Mutating a minibinder against the ParE toxin

The starting design is a 70-residue minibinder that rests mainly its first and second helices against ParE, the toxin of a type II toxin-antitoxin system (parDE) from an uncultured archaeon. All structures and binding effects described here are calculated, not measured.

Target sequence: MYRVIYTHVFEKTIKKFKKDKGLVVELKKKIEKLFSNPLIGKPLESPLGNFRSIRVKGKYRLVYKLNENDKELFLVAFGHRKNIYELLVLASRKGELR

Starting binder: SALENLSPEQRRAVRIIVAGMKHASDDDEVTTSEVRTTASRVFGKDANLDDVLAALREGLAEKGVRIVPQ

The two are predicted to dock like this:
Amino acid sequence: MYRVIYTHVFEKTIKKFKKDKGLVVELKKKIEKLFSNPLIGKPLESPLGNFRSIRVKGKYRLVYKLNENDKELFLVAFGHRKNIYELLVLASRKGELR
Amino acid sequence: SALENLSPEQRRAVRIIVAGMKHASDDDEVTTSEVRTTASRVFGKDANLDDVLAALREGLAEKGVRIVPQ
């Protein structure tokens, strides 16, 4: 139903976790759930109100943006909850958060 | 407010960090170490790091996020 779009920042980040097979499996399961119901993520607050995140394997976060008009899911950032803020600032500086 | 001492880019980054910490924190709590580590990673060697930390503390308090020792 929804088309998944990966940012280059997101794809590069995923390569860091490629050898953690358990994490990759859980991430894939969560992305598949977003296909079925993209609203399962918790909305972020201003200034990130158009973004949502879900937990992956407890301590990790997947941040995404939903475009309802075009039925698109933008995967924006993935990482440990303590590091996700740095990735979001980096994406903002590169213009990928709007 | 502490944001007035920051550049526009620093203000945007502070707001993003605060929103992210509010969203990702457990029980609306973050540690002092998390705040300092995030500030260092995002702002590096900016001359006004104390102003950045003050802005982060102020923004977290506005969102009801407690900063606890660790």

On helix 1, the binder's A13, I16, I17 and M21 cover a largely hydrophobic patch formed by the target's L48, Y85, L88 and V89. The end of that helix reaches the target loop around L44 and E45. Helix 2 lies along the target's R81 to R93, and helix 3 adds a salt bridge to target E45.

All mutations are in the binder. Each mutant is built on, and compared with, the best design so far, called the template.

1. What does H23Y do at the end of helix 1? The histidine lies against target K42, L44 and S53, hydrogen bonding to S53 and to the backbone of K42 and P43. The mutation is computed to be neutral, so the template stays. Tyrosine keeps the packing and the S53 bond, and reaches target R61 while losing the backbone bonds, apparently an even trade.

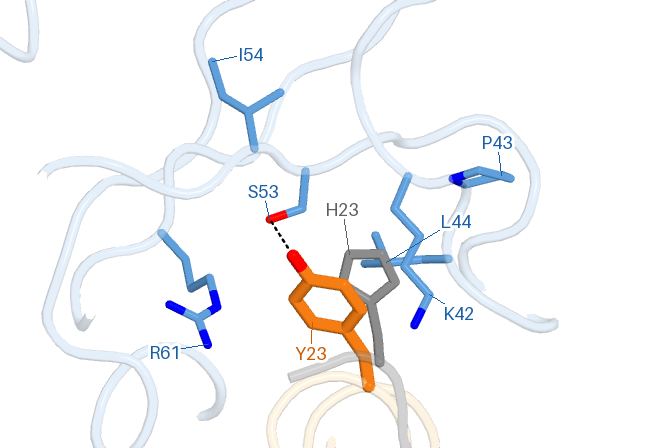
H23Y near target K42, L44, S53 and R61, with the old side chain gray, the new one orange and target residues blue. Throughout, dashed lines are the polar contacts of just the one model drawn; the text follows the consensus of the predictions, so the two can differ.

2. How does H23S/K63R fare? It replaces the same histidine along with the helix 3 lysine that pairs with target E45. This mutant is predicted to bind better and becomes the template. S23 touches target L44 and hydrogen bonds to the E45 backbone, while R63 keeps the salt bridge and adds a bond to the target's S46 backbone. Binder D26 also gains a salt bridge to target K59. A closer hold on the loop may explain the gain, but this comparison cannot divide the credit between the mutations.

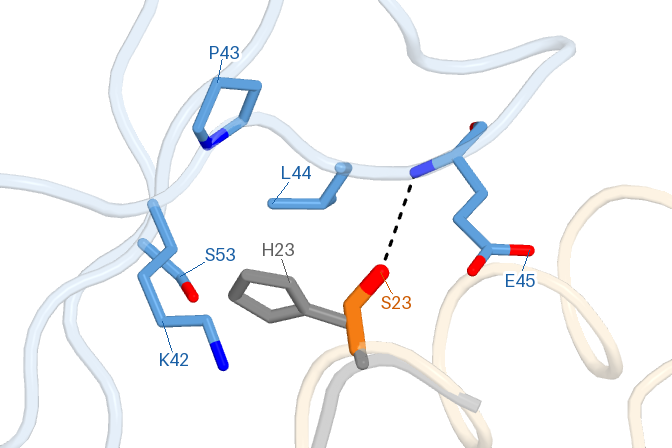
H23S beside target K42, P43, L44, E45 and S53.

3. What follows from A13T? This helix 1 alanine rests on target V89. The mutation is computed to be strongly favorable and is carried forward. Threonine still touches V89, and binder D26 now leans on target R81, although the binder's R12, R15 and T38 lose contacts. A branched side chain may fit the valine more snugly, but the contacts do not explain so large a gain.

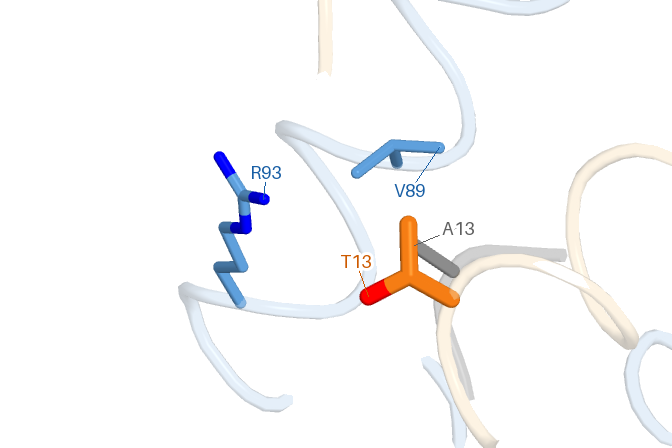
A13T with target V89 and R93.

4. What happens with A19G, further along helix 1? The alanine's methyl group meets target L48. Predicted binding is worse, and the mutation is dropped. Glycine leaves L48 and only grazes target E45, and binder R63 loses its bond to the S46 backbone. The likely costs are a missing hydrophobic contact and a more flexible helix.

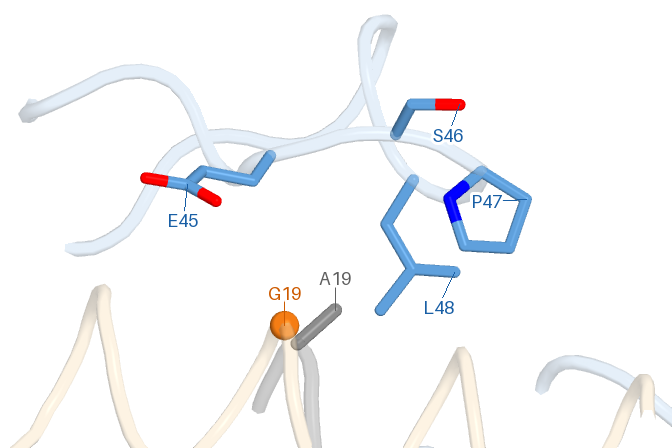
A19G next to target E45, S46, P47 and L48.

5. How does helix 2 respond to E34N? The glutamate forms a salt bridge with target R81 and lies against K82. The change is computed to be highly unfavorable. Asparagine stays against K82 and bonds to its backbone, but the R81 bridge is gone, as are the links from binder D26 to target K59 and binder R41 to target N83. This basic patch probably needs a negative partner.

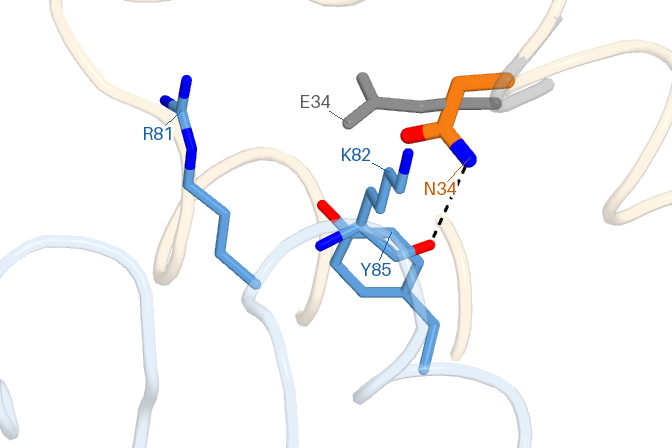
E34N with target R81, K82 and Y85.

6. What does S23H do now that the template carries T13 and R63? The serine touches target L44 and bonds to the E45 backbone. The mutant is predicted to bind much worse. Histidine again contacts target K42, L44 and S53, but the E45 bond is lost. Made alone, this reversal shows that serine matters in this template, perhaps because a small hydroxyl side chain can approach the loop backbone where a ring cannot.

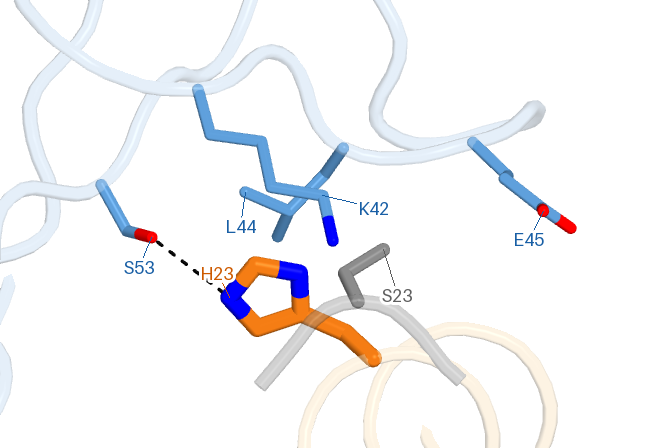
S23H among target K42, L44, E45 and S53.

7. What is the effect of G20K? This helix 1 glycine faces target L48, Y85 and L88 with hardly any contact. The computed effect is very unfavorable. No reliable bound arrangement emerges, so new contacts cannot be described. A long, charged side chain plausibly has no place in this close, hydrophobic space.

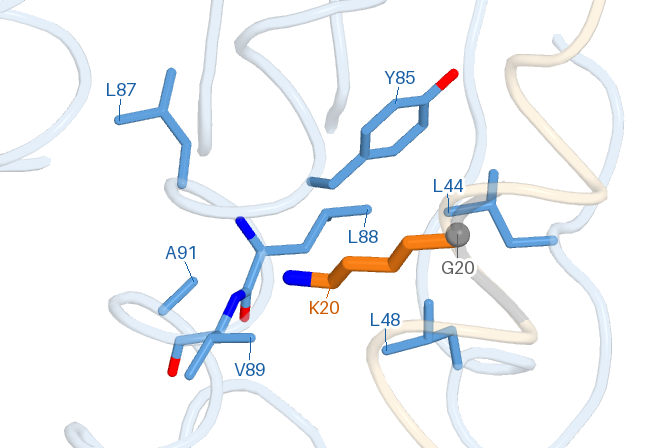
G20K laid onto the template's pose, with target L44, L48, Y85, L88 and V89.

8. What about D26E, in the loop after helix 1? The aspartate forms salt bridges with target R55, K59, R61 and R81. This mutant is predicted to bind far worse and is set aside. Glutamate keeps only its pairing and packing with R81. The charge is unchanged, so the extra length probably moves the carboxylate out of the basic cluster in this template.

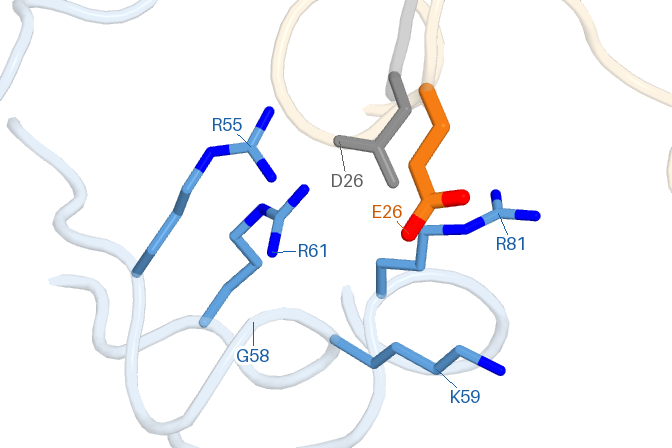
D26E with target R55, K59, R61 and R81.

9. How does A19L compare? The template's alanine sits against target L48. Leucine is computed to be strongly unfavorable. It still touches L48, but binder I16 loses that contact and binder S23 loses its bond to the target's E45 backbone. The added bulk seems to displace its neighbors. Together with the glycine result, this suggests a space suited to a methyl group.

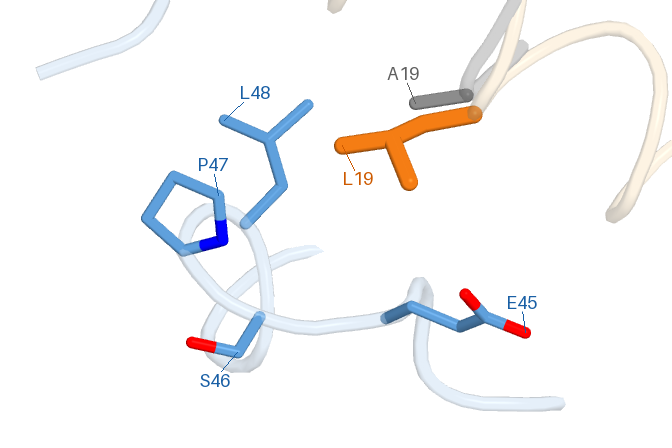
A19L next to target E45, S46, P47 and L48.

10. What comes of E9F/R63A? E9, on helix 1, only brushes target R93, whereas R63 binds target E45 and the S46 backbone. Predicted binding is much worse. F9 makes no more contact than the glutamate did, A63 gives up the arginine's bonds, and binder S23 shifts its hydrogen bond from target E45 to S53. Losing the arginine is the likelier cause, though neither mutation is tested alone.

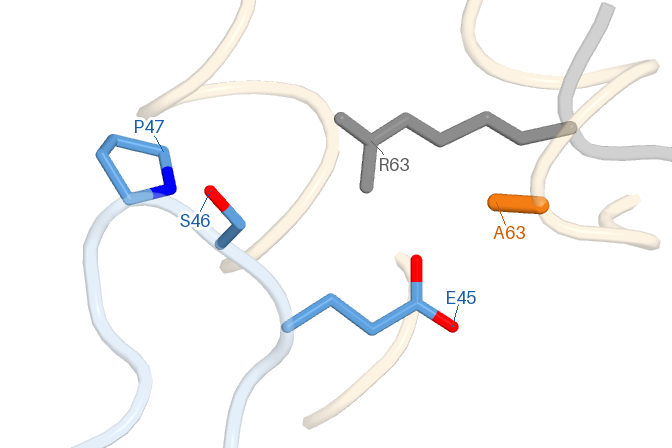
R63A beside target E45, S46 and P47.

11. What does K22A do? This helix 1 lysine lies along target E45 without forming a salt bridge. The mutation is computed to be very unfavorable. Alanine scarcely reaches E45, and small contacts gained elsewhere do not compensate. The lysine probably contributes both a long packing surface and a positive charge near the acid.

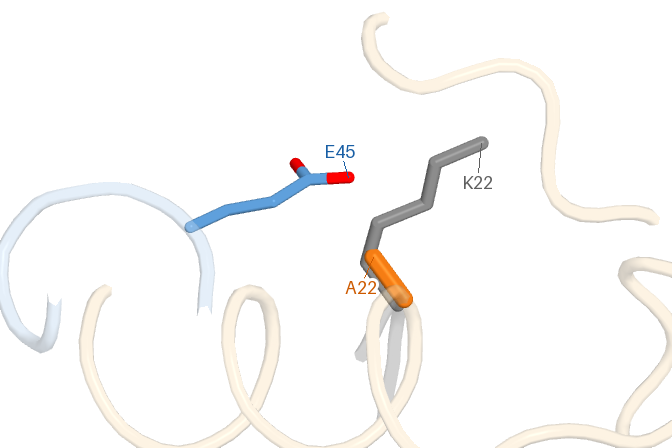
K22A with target E45.

12. How does A24L fare at the end of helix 1? The alanine's contact is a hydrogen bond from its backbone to target R61. The mutant is predicted to bind better and becomes the template. Leucine keeps that bond and nestles against target L44, R61 and Y85, apparently filling a hydrophobic hollow that alanine leaves open.

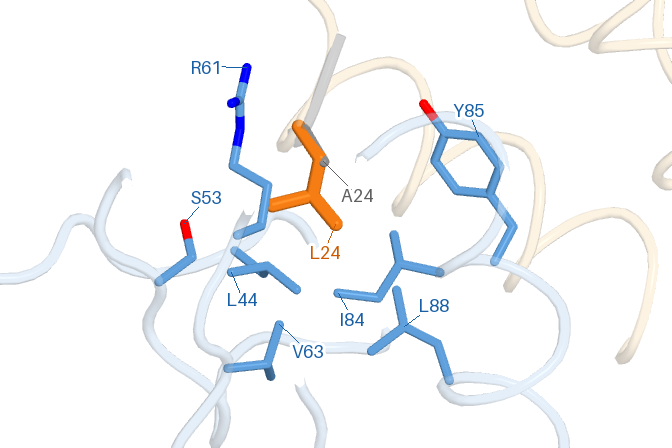
A24L among target L44, S53, R61, V63, I84, Y85 and L88.

13. What changes with K22R? The lysine still runs alongside target E45. Predicted binding is about the same, so lysine stays. Arginine keeps the packing and adds a salt bridge to E45. Given the alanine result, a long, positive side chain seems to be what counts, with little extra from the bridge itself.

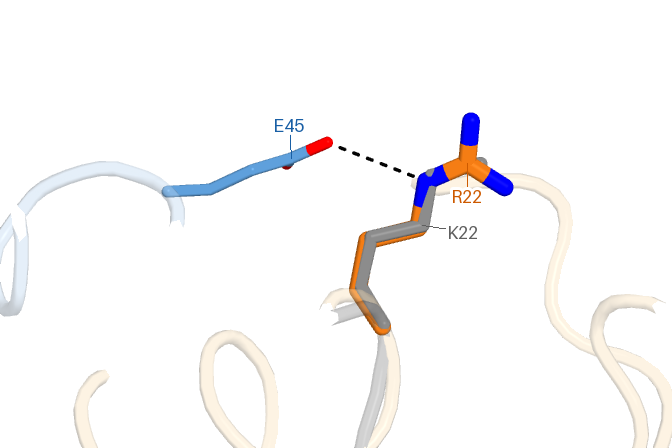
K22R with target E45.

14. What does G20A bring? The glycine remains just at the edge of contact with target L48, Y85 and L88. The mutation is computed to make little difference and is not kept. Alanine also makes only slight contact. Binder E34 gains contacts with target Y85, while binder T13 loses a hydrogen bond that it makes to target R93 in this template. There seems to be room for a methyl group, but no reward for it.

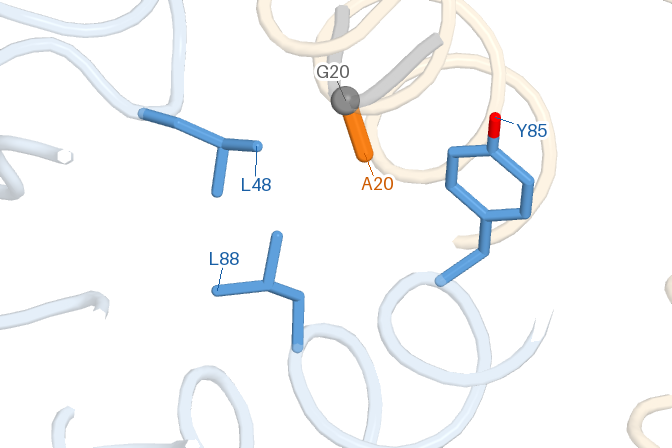
G20A facing target L48, Y85 and L88.

15. What is the result of L24V? The leucine touches target L44, R61 and Y85. This mutant is predicted to bind about as well, and the template is unchanged. Valine loses L44 but keeps R61, Y85 and the backbone bond, which suggests that a smaller branched side chain fills enough of the hollow.

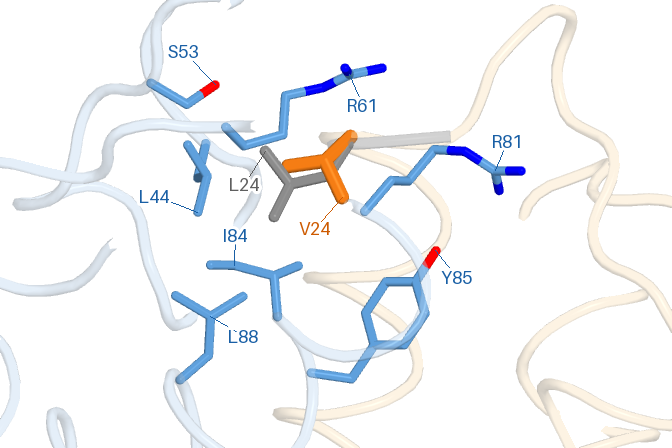
L24V with target L44, R61, I84, Y85 and L88.

16. And L24Y? It replaces the same leucine, with its packing and its backbone bond to target R61. Tyrosine is computed to be highly unfavorable. It touches target L44, S53, R61 and I84 and hydrogen bonds to S53, but loses Y85 and the backbone bond. Binder D26 also loses its bridges to target R55 and R61. The ring is probably too large, disturbing the neighboring charge pairs.

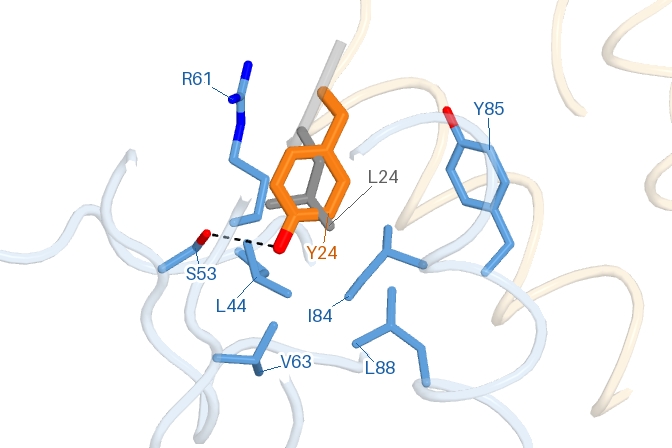
L24Y with target L44, S53, R61, I84 and Y85.

17. How does D26E behave in the template carrying L24? The aspartate again pairs with target R55, K59, R61 and R81. Predicted binding is essentially unchanged, and aspartate stays. This time glutamate keeps the bridges to R55 and R61 and rests against R81. L24 may steady the loop enough to accommodate the longer acid, a reminder that a mutation's effect depends on its surroundings.

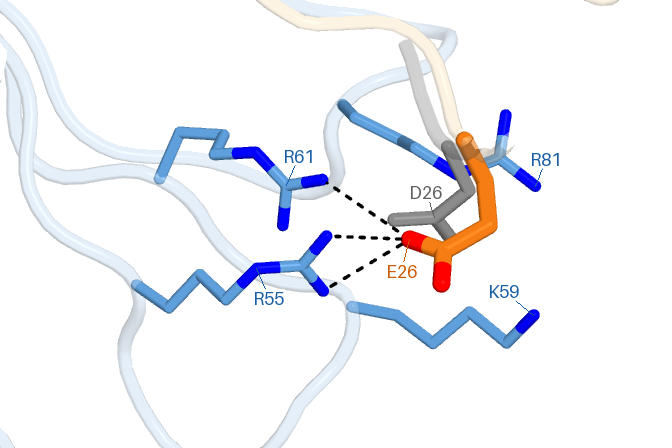
D26E in the L24 template, with target R55, K59, R61 and R81.

The best design overall is mutant 12, which carries A13T/H23S/A24L/K63R. It is predicted to bind far better than the starting design, and its interface is modelled with confidence.

Final binder: SALENLSPEQRRTVRIIVAGMKSLSDDDEVTTSEVRTTASRVFGKDANLDDVLAALREGLAERGVRIVPQ

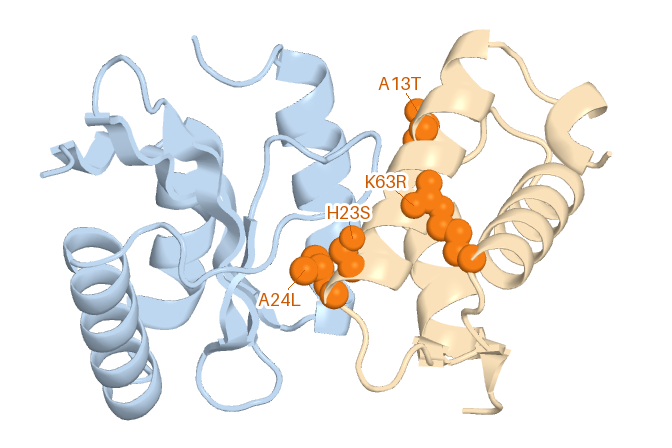
The final complex, with the target pale blue, the binder pale orange and the side chains that differ from the start as orange spheres.

The predictions favor a binder that covers the target's hydrophobic patch with side chains of the right size. That means threonine at binder position 13 against target V89, alanine at 19 against L48, glycine or alanine at 20, and leucine or valine at 24 against R61 and Y85. The binder's I16, I17, M21 and V42 complete this surface and R41 bonds to target N83, though none of these is varied.

Around the patch, the predictions favor complementary charges. The target's R55, K59, R61 and R81 call for acids at binder positions 26 and 34, with aspartate the more dependable choice at 26. The target's E45 loop is best met by lysine or arginine at 22, serine at 23 and probably arginine at 63. The changes to avoid are glycine or leucine at 19, lysine at 20, histidine in place of serine at 23, tyrosine at 24, and loss of the charged side chain at 22 or 34.